# Engineering a nanobody against putative uridine kinase C227.14

The target is putative uridine kinase C227.14 from *Schizosaccharomyces pombe*.

Target sequence: MALQVDAPDVSSYDELYNRAVELLKHQQRVLIGLAGGPGSGKSTLCAILAKAWNERFGSEIVKIIPMDGFHYSLEELDRFDNPEKARALRGAEWTFDADLFYSLVRLMKKITDRELYAPSFDHAIGDPVVDDICVEPKNRILIFEGNYLLLNKPPWSDACKLYDIKAYLPVEHSVARARVAHRHLVSGLCATEEEAIERTDRNDMINLTFVEKNMVTPDIVLQQLRLKTVKTSSL

Starting nanobody, numbered sequentially along the chain: QWQLVESGGGLVQAGGSLRLSCTASGFTFRRYYMGWYRQTAGNEREWVAFITWGGKTTYADSVKGRFTISRDNAKNTVYLQMNSLKPEDTAVYYCAAVPYEGDYDYWGQGTPVTVSS

This is the structural model for those sequences.
């Protein structure tokens, strides 16, 4: 069953919007670091927010930059001391190029008057795509989203000093576990439900716990989207 | 320990061409945007061109169609091909790795270019 979080107040999305709009009065670009562990639904939330805010402004003022584009490529992981382990644990903090990510956050903060590019991740290929996301001067709100954006460990913690707003989307562990295991099964990463659950527990749930225990204090804690319970969701 | 060394500047007549080179050492070249800037006496440095990690290029309006930036990651070198040069292109040209921690120390020494009428 899809899971549902009852929230007495969903005003956290409005608070995020209002803070971003206020900052736009004083600066050309606003950077939002939006973190959430595996299975939190952060990518879906960001897509919904970007669509709503862009419609409200009548232009593409919001651009989303997923952390996924900063995975080390499979070729790069094969150069690690233990490539089998690196591939098996892909998604752990150390399998991302954190230095490149920090460099990009600095670039996007400093350079606002020309086109810049960020990598994306192609899930069908299973690898990053260089220069796939174009950031233009009209993109005055950048939402960086990913697992480790608020991690209290350099260089992730250095990037935190550059975000104008630090936002976190929490998720209940049972909900995250179910969502991630289902995703592994549907994507074909795992052939059976038993295999999907085991992989989720060995990898994704460890990463979720690591994030929760090692993050800086967010400025805004976001409410979960209400999801219908009747079918599987990739949210 | 990191270095950016520009070369290829000189005196050229209007309408002529020059090719600037900038060789980098002491850092991971391929992970940086590389750029060319120029500066005339009494003015701030002006951005000329960027080239991304993957080779996409962006130019200032004043040089579009005349200048071409390129990079060779195997040789840690960035180039600026300058065609149809004009007297207003006269400046000291700098390459830079942008951005870097500290933001100020990834400049080369510069190579002067003089375009005579």
């Amino acid at each position: 069953m899809a899971l549902q979080v009852d929230a007495p107040d969903v005003s956290s999305y409005d608070e995020l919007y209002n803070r971003a709009v206020e900052l736009l009065k004083h600066q050309q670009r606003v950077l939002i670091g939006l973190a959430g562990g595996p299975g939190s639904g952060k990518s879906t939330l960001c897509a919904i927010l970007a669509k709503a805010w862009n419609e409200r402004f009548g232009s593409e003022i919001v651009k989303i930059i997923p952390m996924d584009g900063f995975h080390y490529s499979l070729e790069e992981l094969d150069r690690f001391d233990n490539p089998e382990k690196a591939r098996a644990l892909r998604g752990a903090e150390w399998t991302f190029d954190a230095d490149l990510f920090y460099s990009l956050v600095r670039l996007m903060k400093k350079i606002t008057d020309r086109e810049l590019y960020a990598p994306s991740f192609d899930h069908a290929i299973g690898d990053p795509v260089v220069d796939d996301i174009c950031v233009e001067p009209k993109n005055r709100i950048l939402i960086f989203e990913g697992n480790y954006l608020l991690l209290n460990k350099p260089p992730w913690s250095d990037a935190c000093k550059l975000y104008d707003i630090k936002a976190y989307l929490p998720v209940e562990h049972s909900v995250a576990r179910a969502r991630v295991a289902h995703r592994h099964l549907v994507s074909g990463l795992c052939a059976t439900e038993e295999e999907a659950i085991e992989r989720t527990d060995r990898n994704d749930m460890i990463n979720l716990t690591f994030v929760e225990k090692n993050m800086v204090t967010p400025d805004i804690v976001l409410q979960q989207l209400r999801l219908k319970t009747v079918k599987t969701s990739s949210l | 320990q990191w270095q950016l060394v520009e070369s290829g500047g000189g005196l050229v007549q209007a309408g002529g061409s020059l090719r600037l080179s900038c060789t980098a050492s002491g850092f991971t070249f391929r992970r940086y945007y590389m750029g060319w800037y120029r500066q005339t006496a009494g003015n701030e440095r002006e951005w000329v061109a960027f080239i991304t990690w993957g080779g996409k290029t962006t130019y200032a309006d004043s040089v579009k169609g005349r200048f071409t930036i390129s990079r060779d990651n195997a040789k840690n070198t960035v180039y600026l091909q300058m065609n149809s040069l004009k007297p207003e292109d006269t400046a000291v040209y700098y390459c830079a790795a942008v951005p870097y921690e500290g933001d100020y120390d990834y400049w080369g020494q510069g190579t002067p270019v003089t375009v005579s009428s």

All structures and binding outcomes described here are computed predictions, not measurements.

## The CDR loops and the target helices

The first mutant combines R30S in CDR1 with V98I in CDR3. The binder's Arg30 forms a salt bridge with target Glu76, while its Val98 only grazes target Leu107 and Ile111. The pair is predicted to weaken binding, so the starting design stays. No reliable bound arrangement emerges, leaving no new contacts to inspect. Removing the arginine may be costly, but the two substitutions cannot be separated here.

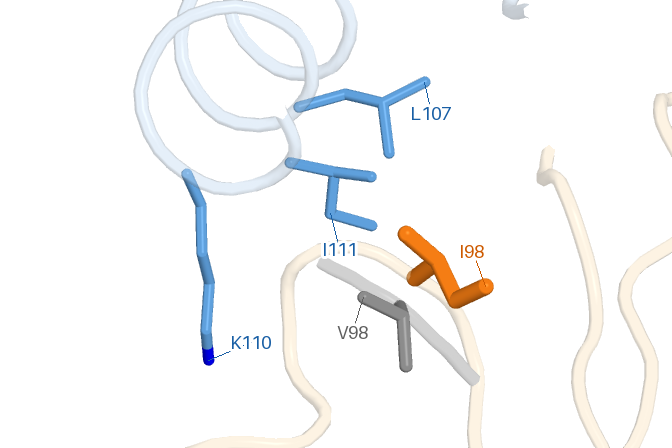
V98I beside target Leu107, Lys110 and Ile111, with the old side chain in gray, the new one in orange and target residues in blue. The close-ups each come from a single predicted structure, whose polar contacts are dashed; a bond that most other predictions lack is treated as absent in the text.

The next mutant carries T58I, V98I, Y100E and E101P. In CDR2, Thr58 brushes target Arg114 and Glu115. In CDR3, Val98 grazes target Leu107 and Ile111, Tyr100 just reaches target Arg106, and Glu101 has no lasting contact. Together, the substitutions are predicted to strengthen binding greatly, making this the best design so far.

Ile58 now rests against target Glu115 and Tyr117, and Ile98, one carbon larger than valine, packs against target Leu107 and Ile111. Glu100 forms a backbone hydrogen bond to target Arg106 and a salt bridge with target Lys110, while Pro101 finds no partner. The binder's Arg31 gains a backbone hydrogen bond to target Ser103, although its Arg30 loses the salt bridge. Fuller hydrophobic packing and better charge pairing probably contribute, but no single substitution can take the credit.

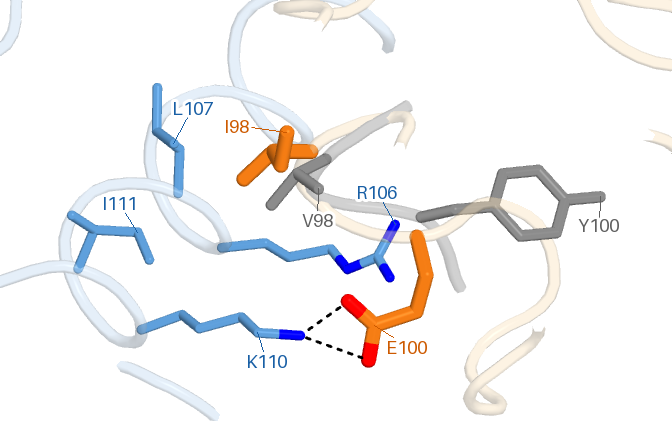
V98I and Y100E with target Arg106, Leu107, Lys110 and Ile111.

W53F, P101Y and Y106H are then made on this design. Trp53 in CDR2 lies against target Leu100 and Leu104, whereas Pro101 and Tyr106 in CDR3 make no consistent contact. Predicted binding is essentially unchanged, and the mutant is set aside. Phe53 covers the same leucines, suggesting that a smaller aromatic ring suffices. The binder's Glu100 loses its bonds to target Arg106 and Lys110, perhaps offset by polar contacts gained between CDR1 and target Tyr72, Glu76 and Arg106.

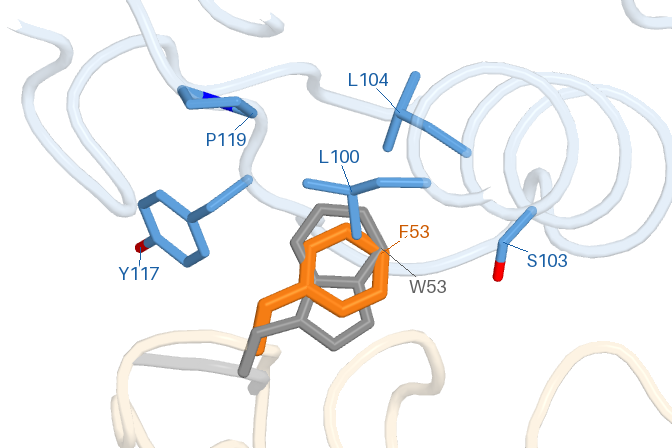
W53F with target Leu100, Ser103, Leu104, Tyr117 and Pro119.

## Behind the binding surface

K64R alters a framework lysine that does not engage the target. It leaves predicted binding about the same and is not kept. Arginine preserves the charge and likewise finds no partner.

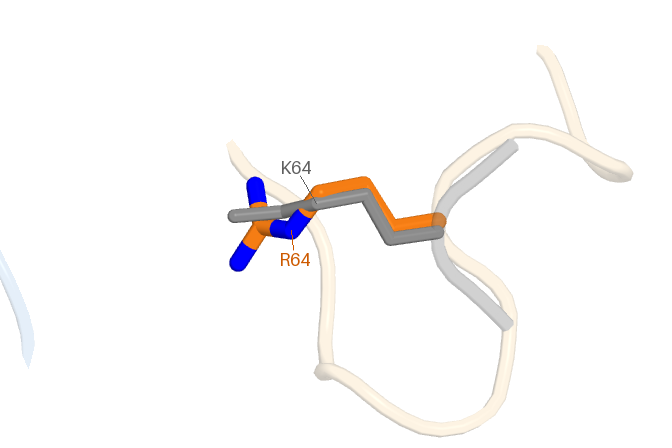
K64R, with no target residue close enough to draw.

M34L changes a CDR1 methionine that has no stable target contact. Binding is predicted to hold level, so methionine stays. Leu34 makes no contact either, although packing shifts nearby: target Leu107, for example, gains the binder's Trp53 and loses its Pro99. These small rearrangements may cancel out.

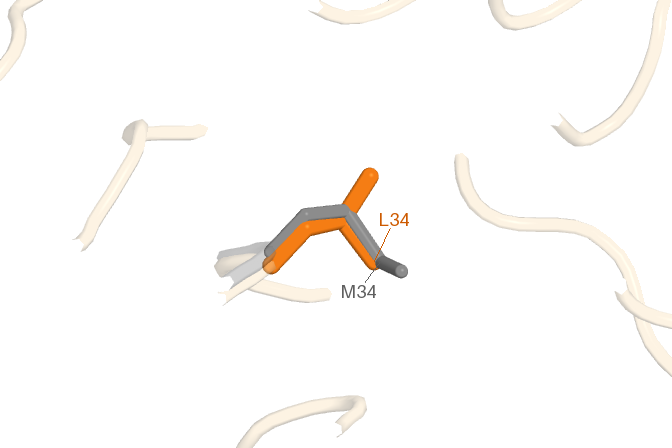
M34L, with no target residue within drawing range.

## The hydrophobic patch and its surroundings

R30S is next paired with I98F. In the best design so far, Arg30 only skims target Glu76, and Ile98 sits against target Leu107 and Ile111. This mutant is predicted to weaken binding and is dropped.

Ser30 has no steady partner, and Phe98 retains only target Ile111. The binder's Pro99 leaves target Leu107, and its Arg31 loses the hydrogen bond to target Ser103. New polar contacts with target Lys110 and Arg114 apparently fail to compensate. A rigid ring may fit here less well than isoleucine, but R30S, now present in two mutants with weaker predicted binding, could also be responsible.

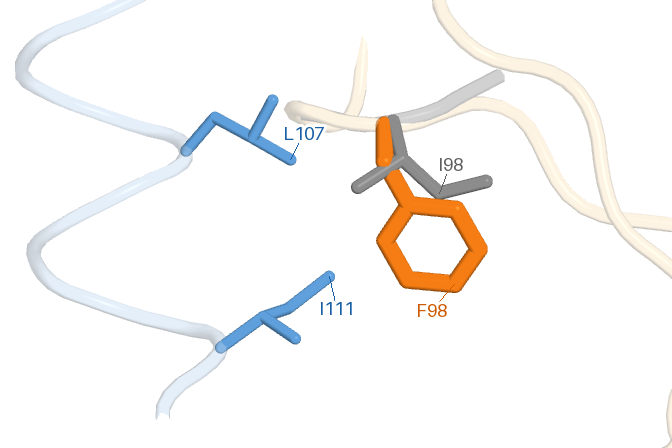
I98F with target Leu107 and Ile111.

Y33W and W53L alter two of the binder's aromatic residues. Tyr33 packs against target Leu107 and Leu116 and hydrogen-bonds to the backbone of target Tyr117, while Trp53 covers target Leu100 and Leu104. The substitutions are predicted to weaken binding slightly, and neither is retained.

Trp33 keeps the packing but loses the hydrogen bond, and Leu53 reaches only target Leu100. The binder's Arg31 and Ile98 also shed contacts. The missing tyrosine hydroxyl, the smaller surface of leucine, or both may explain the decline.

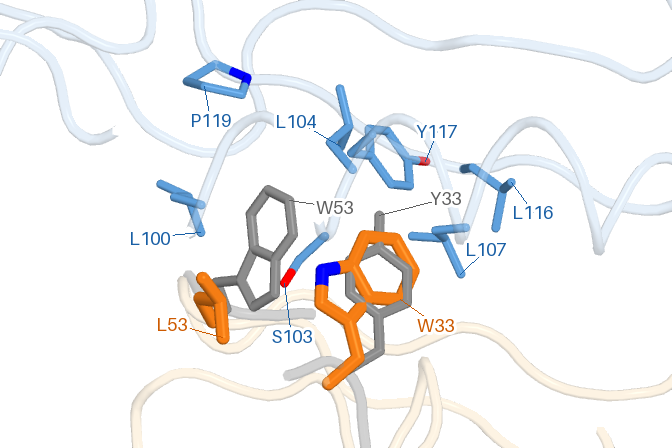
Y33W and W53L with target residues including Leu100, Leu104, Leu107, Leu116 and Tyr117.

Another mutant brings together W2V, A41P, W53F, I58Q and Y106S. Trp53 contacts target Leu100 and Leu104, and Ile58 contacts target Glu115 and Tyr117. The binder's Trp2, Ala41 and Tyr106 have no regular partners. This set is predicted to strengthen binding, and all five substitutions are carried forward.

Phe53 holds both leucines. Gln58 still packs against target Glu115 and adds a hydrogen bond to its backbone, something an isoleucine side chain cannot do. That bond may outweigh the packing lost by the binder's Phe50 and Thr52, though the other substitutions may also contribute.

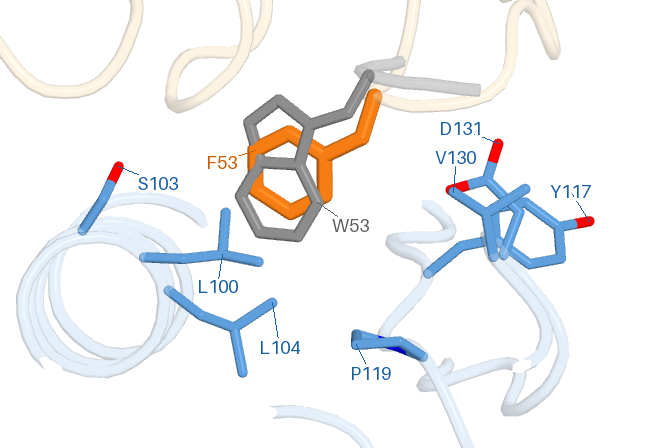
W53F with target residues including Leu100, Leu104, Tyr117 and Pro119.

## The framework and the interface edge

V2W and P41A restore two original framework residues, accompanied by Y104F in CDR3. None of the replaced residues touches the target steadily. The mutant is predicted to weaken binding slightly and is discarded. Its new residues make no contacts either, so the interface offers no explanation.

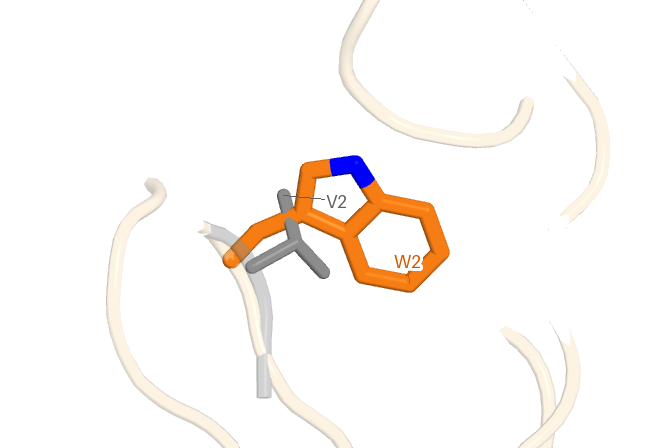
V2W, with no target residue near enough to show.

A14P, A60M and P112L all replace framework residues that lack target contacts. Predicted binding hardly moves, and the best design so far stands. The replacements also stay out of the interface, which probably explains why they are tolerated.

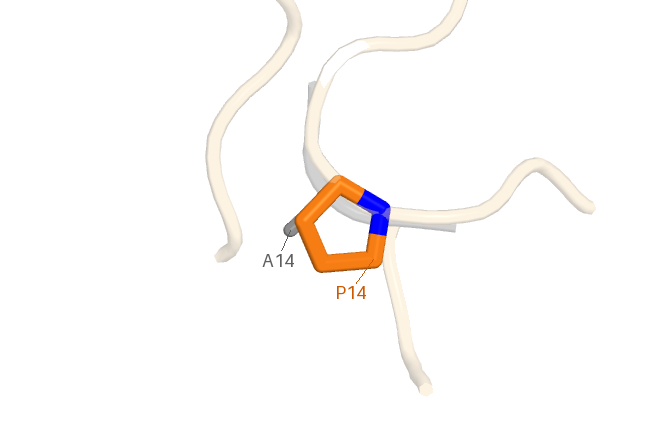
A14P, with no target residue close enough to draw.

M34L and A60M are now combined, again at binder positions with no persistent contact. The combination is predicted to weaken binding and is not adopted. Neither new residue engages the target, yet the binder loses the Arg31 salt bridge to target Asp99, Trp47 packing against target Arg114, and Ile98 packing against target Leu107. Each substitution has appeared in a neutral mutant, which suggests an indirect effect that depends on the surrounding sequence.

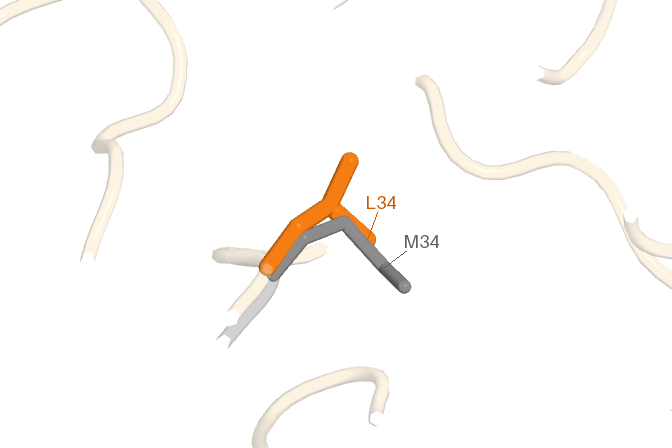
M34L, with no target residue near enough to appear.

The following mutant contains N43K, E44K, A60M, K86R and P87A, all at framework sites without a target partner. No appreciable change in binding is predicted, and the set is left behind. The new side chains form no contacts, so the added positive charge presumably has nothing to pair with.

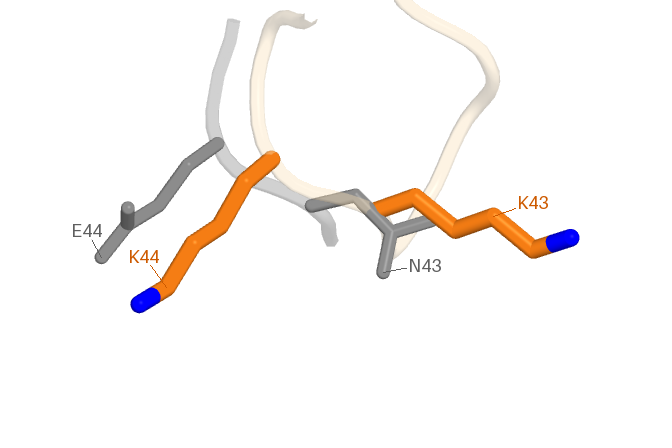
N43K and E44K, with no target residue within drawing range.

Q1E, R19T, E44K, W47L and A60M make up another framework mutant. Of the old residues, only Trp47 meets the target, lying against its Arg114. The substitutions are predicted to strengthen binding slightly, and this becomes the best design so far. Leu47 scarcely reaches target Arg114 and the other four make no steady contact, so the contacts do not account for the gain.

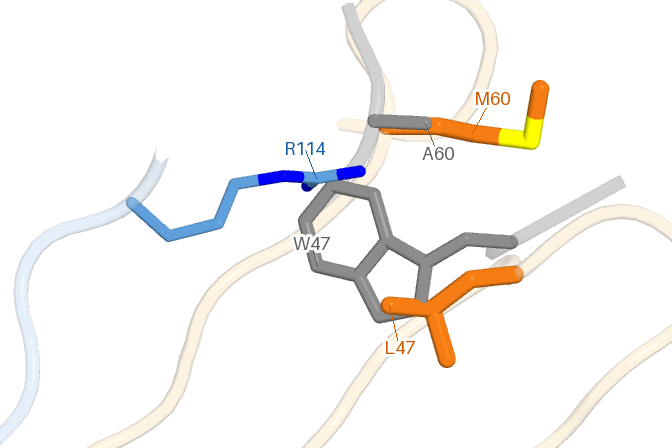
W47L and A60M with target Arg114.

Q58Y replaces the CDR2 glutamine that packs against target Glu115 and hydrogen-bonds to its backbone. Predicted binding stays about level, and glutamine is retained. Tyr58 instead packs against and hydrogen-bonds to target Arg114. CDR1 gains contacts with target Tyr72, Asp97 and Ser103, while the binder's Glu100 loses its salt bridges to target Arg106 and Lys110. The gains and losses appear to balance.

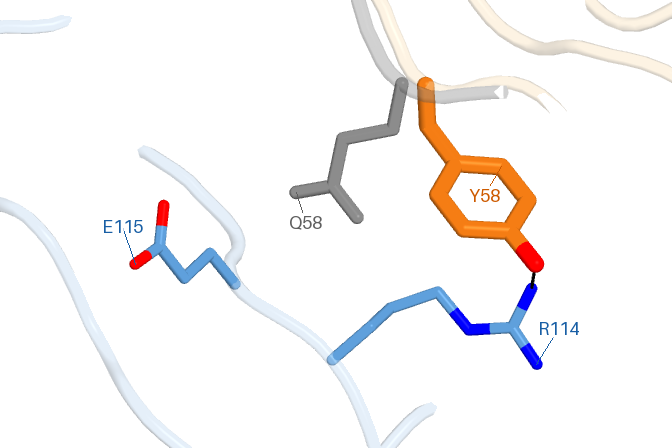
Q58Y with target Arg114 and Glu115.

## The whole interface

The best design overall carries Q1E, W2V, R19T, A41P, E44K, W47L, W53F, T58Q, A60M, V98I, Y100E, E101P and Y106S. It is predicted to bind far more strongly than the starting nanobody, and its interface is modelled with confidence.

Final sequence: EVQLVESGGGLVQAGGSLTLSCTASGFTFRRYYMGWYRQTPGNKRELVAFITFGGKTQYMDSVKGRFTISRDNAKNTVYLQMNSLKPEDTAVYYCAAIPEPGDYDSWGQGTPVTVSS

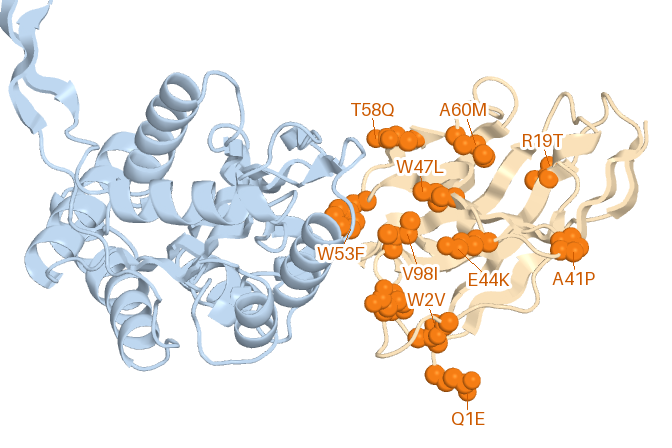
The final complex, with the target in pale blue, the binder in pale orange and side chains that differ from the start as orange spheres.

The predictions favor a binder that covers the target's hydrophobic patch and matches the charges around it. Tyr33 packs against target Leu107 and Leu116 while bonding to the target backbone, and Phe50 also meets target Leu116. An aromatic residue at binder position 53 spans target Leu100 and Leu104. Ile98 fits against target Leu107 and Ile111, with Pro99 alongside.

Around this patch, the binder's Arg30 and Arg31 pair with the acidic target residues Glu76, Asp97 and Asp99, and its Glu100 pairs with the basic target residues Arg106 and Lys110. Thr52 and the Gly54 backbone hydrogen-bond to target Asp131. Binder position 58 accepts glutamine or tyrosine, both able to pack and hydrogen-bond.

The models argue against serine at binder position 30, phenylalanine at 98, and Trp33 with Leu53, although none is tested alone. They also disfavor combining Leu34 with Met60, a reminder that substitutions outside the contact surface can still alter predicted binding.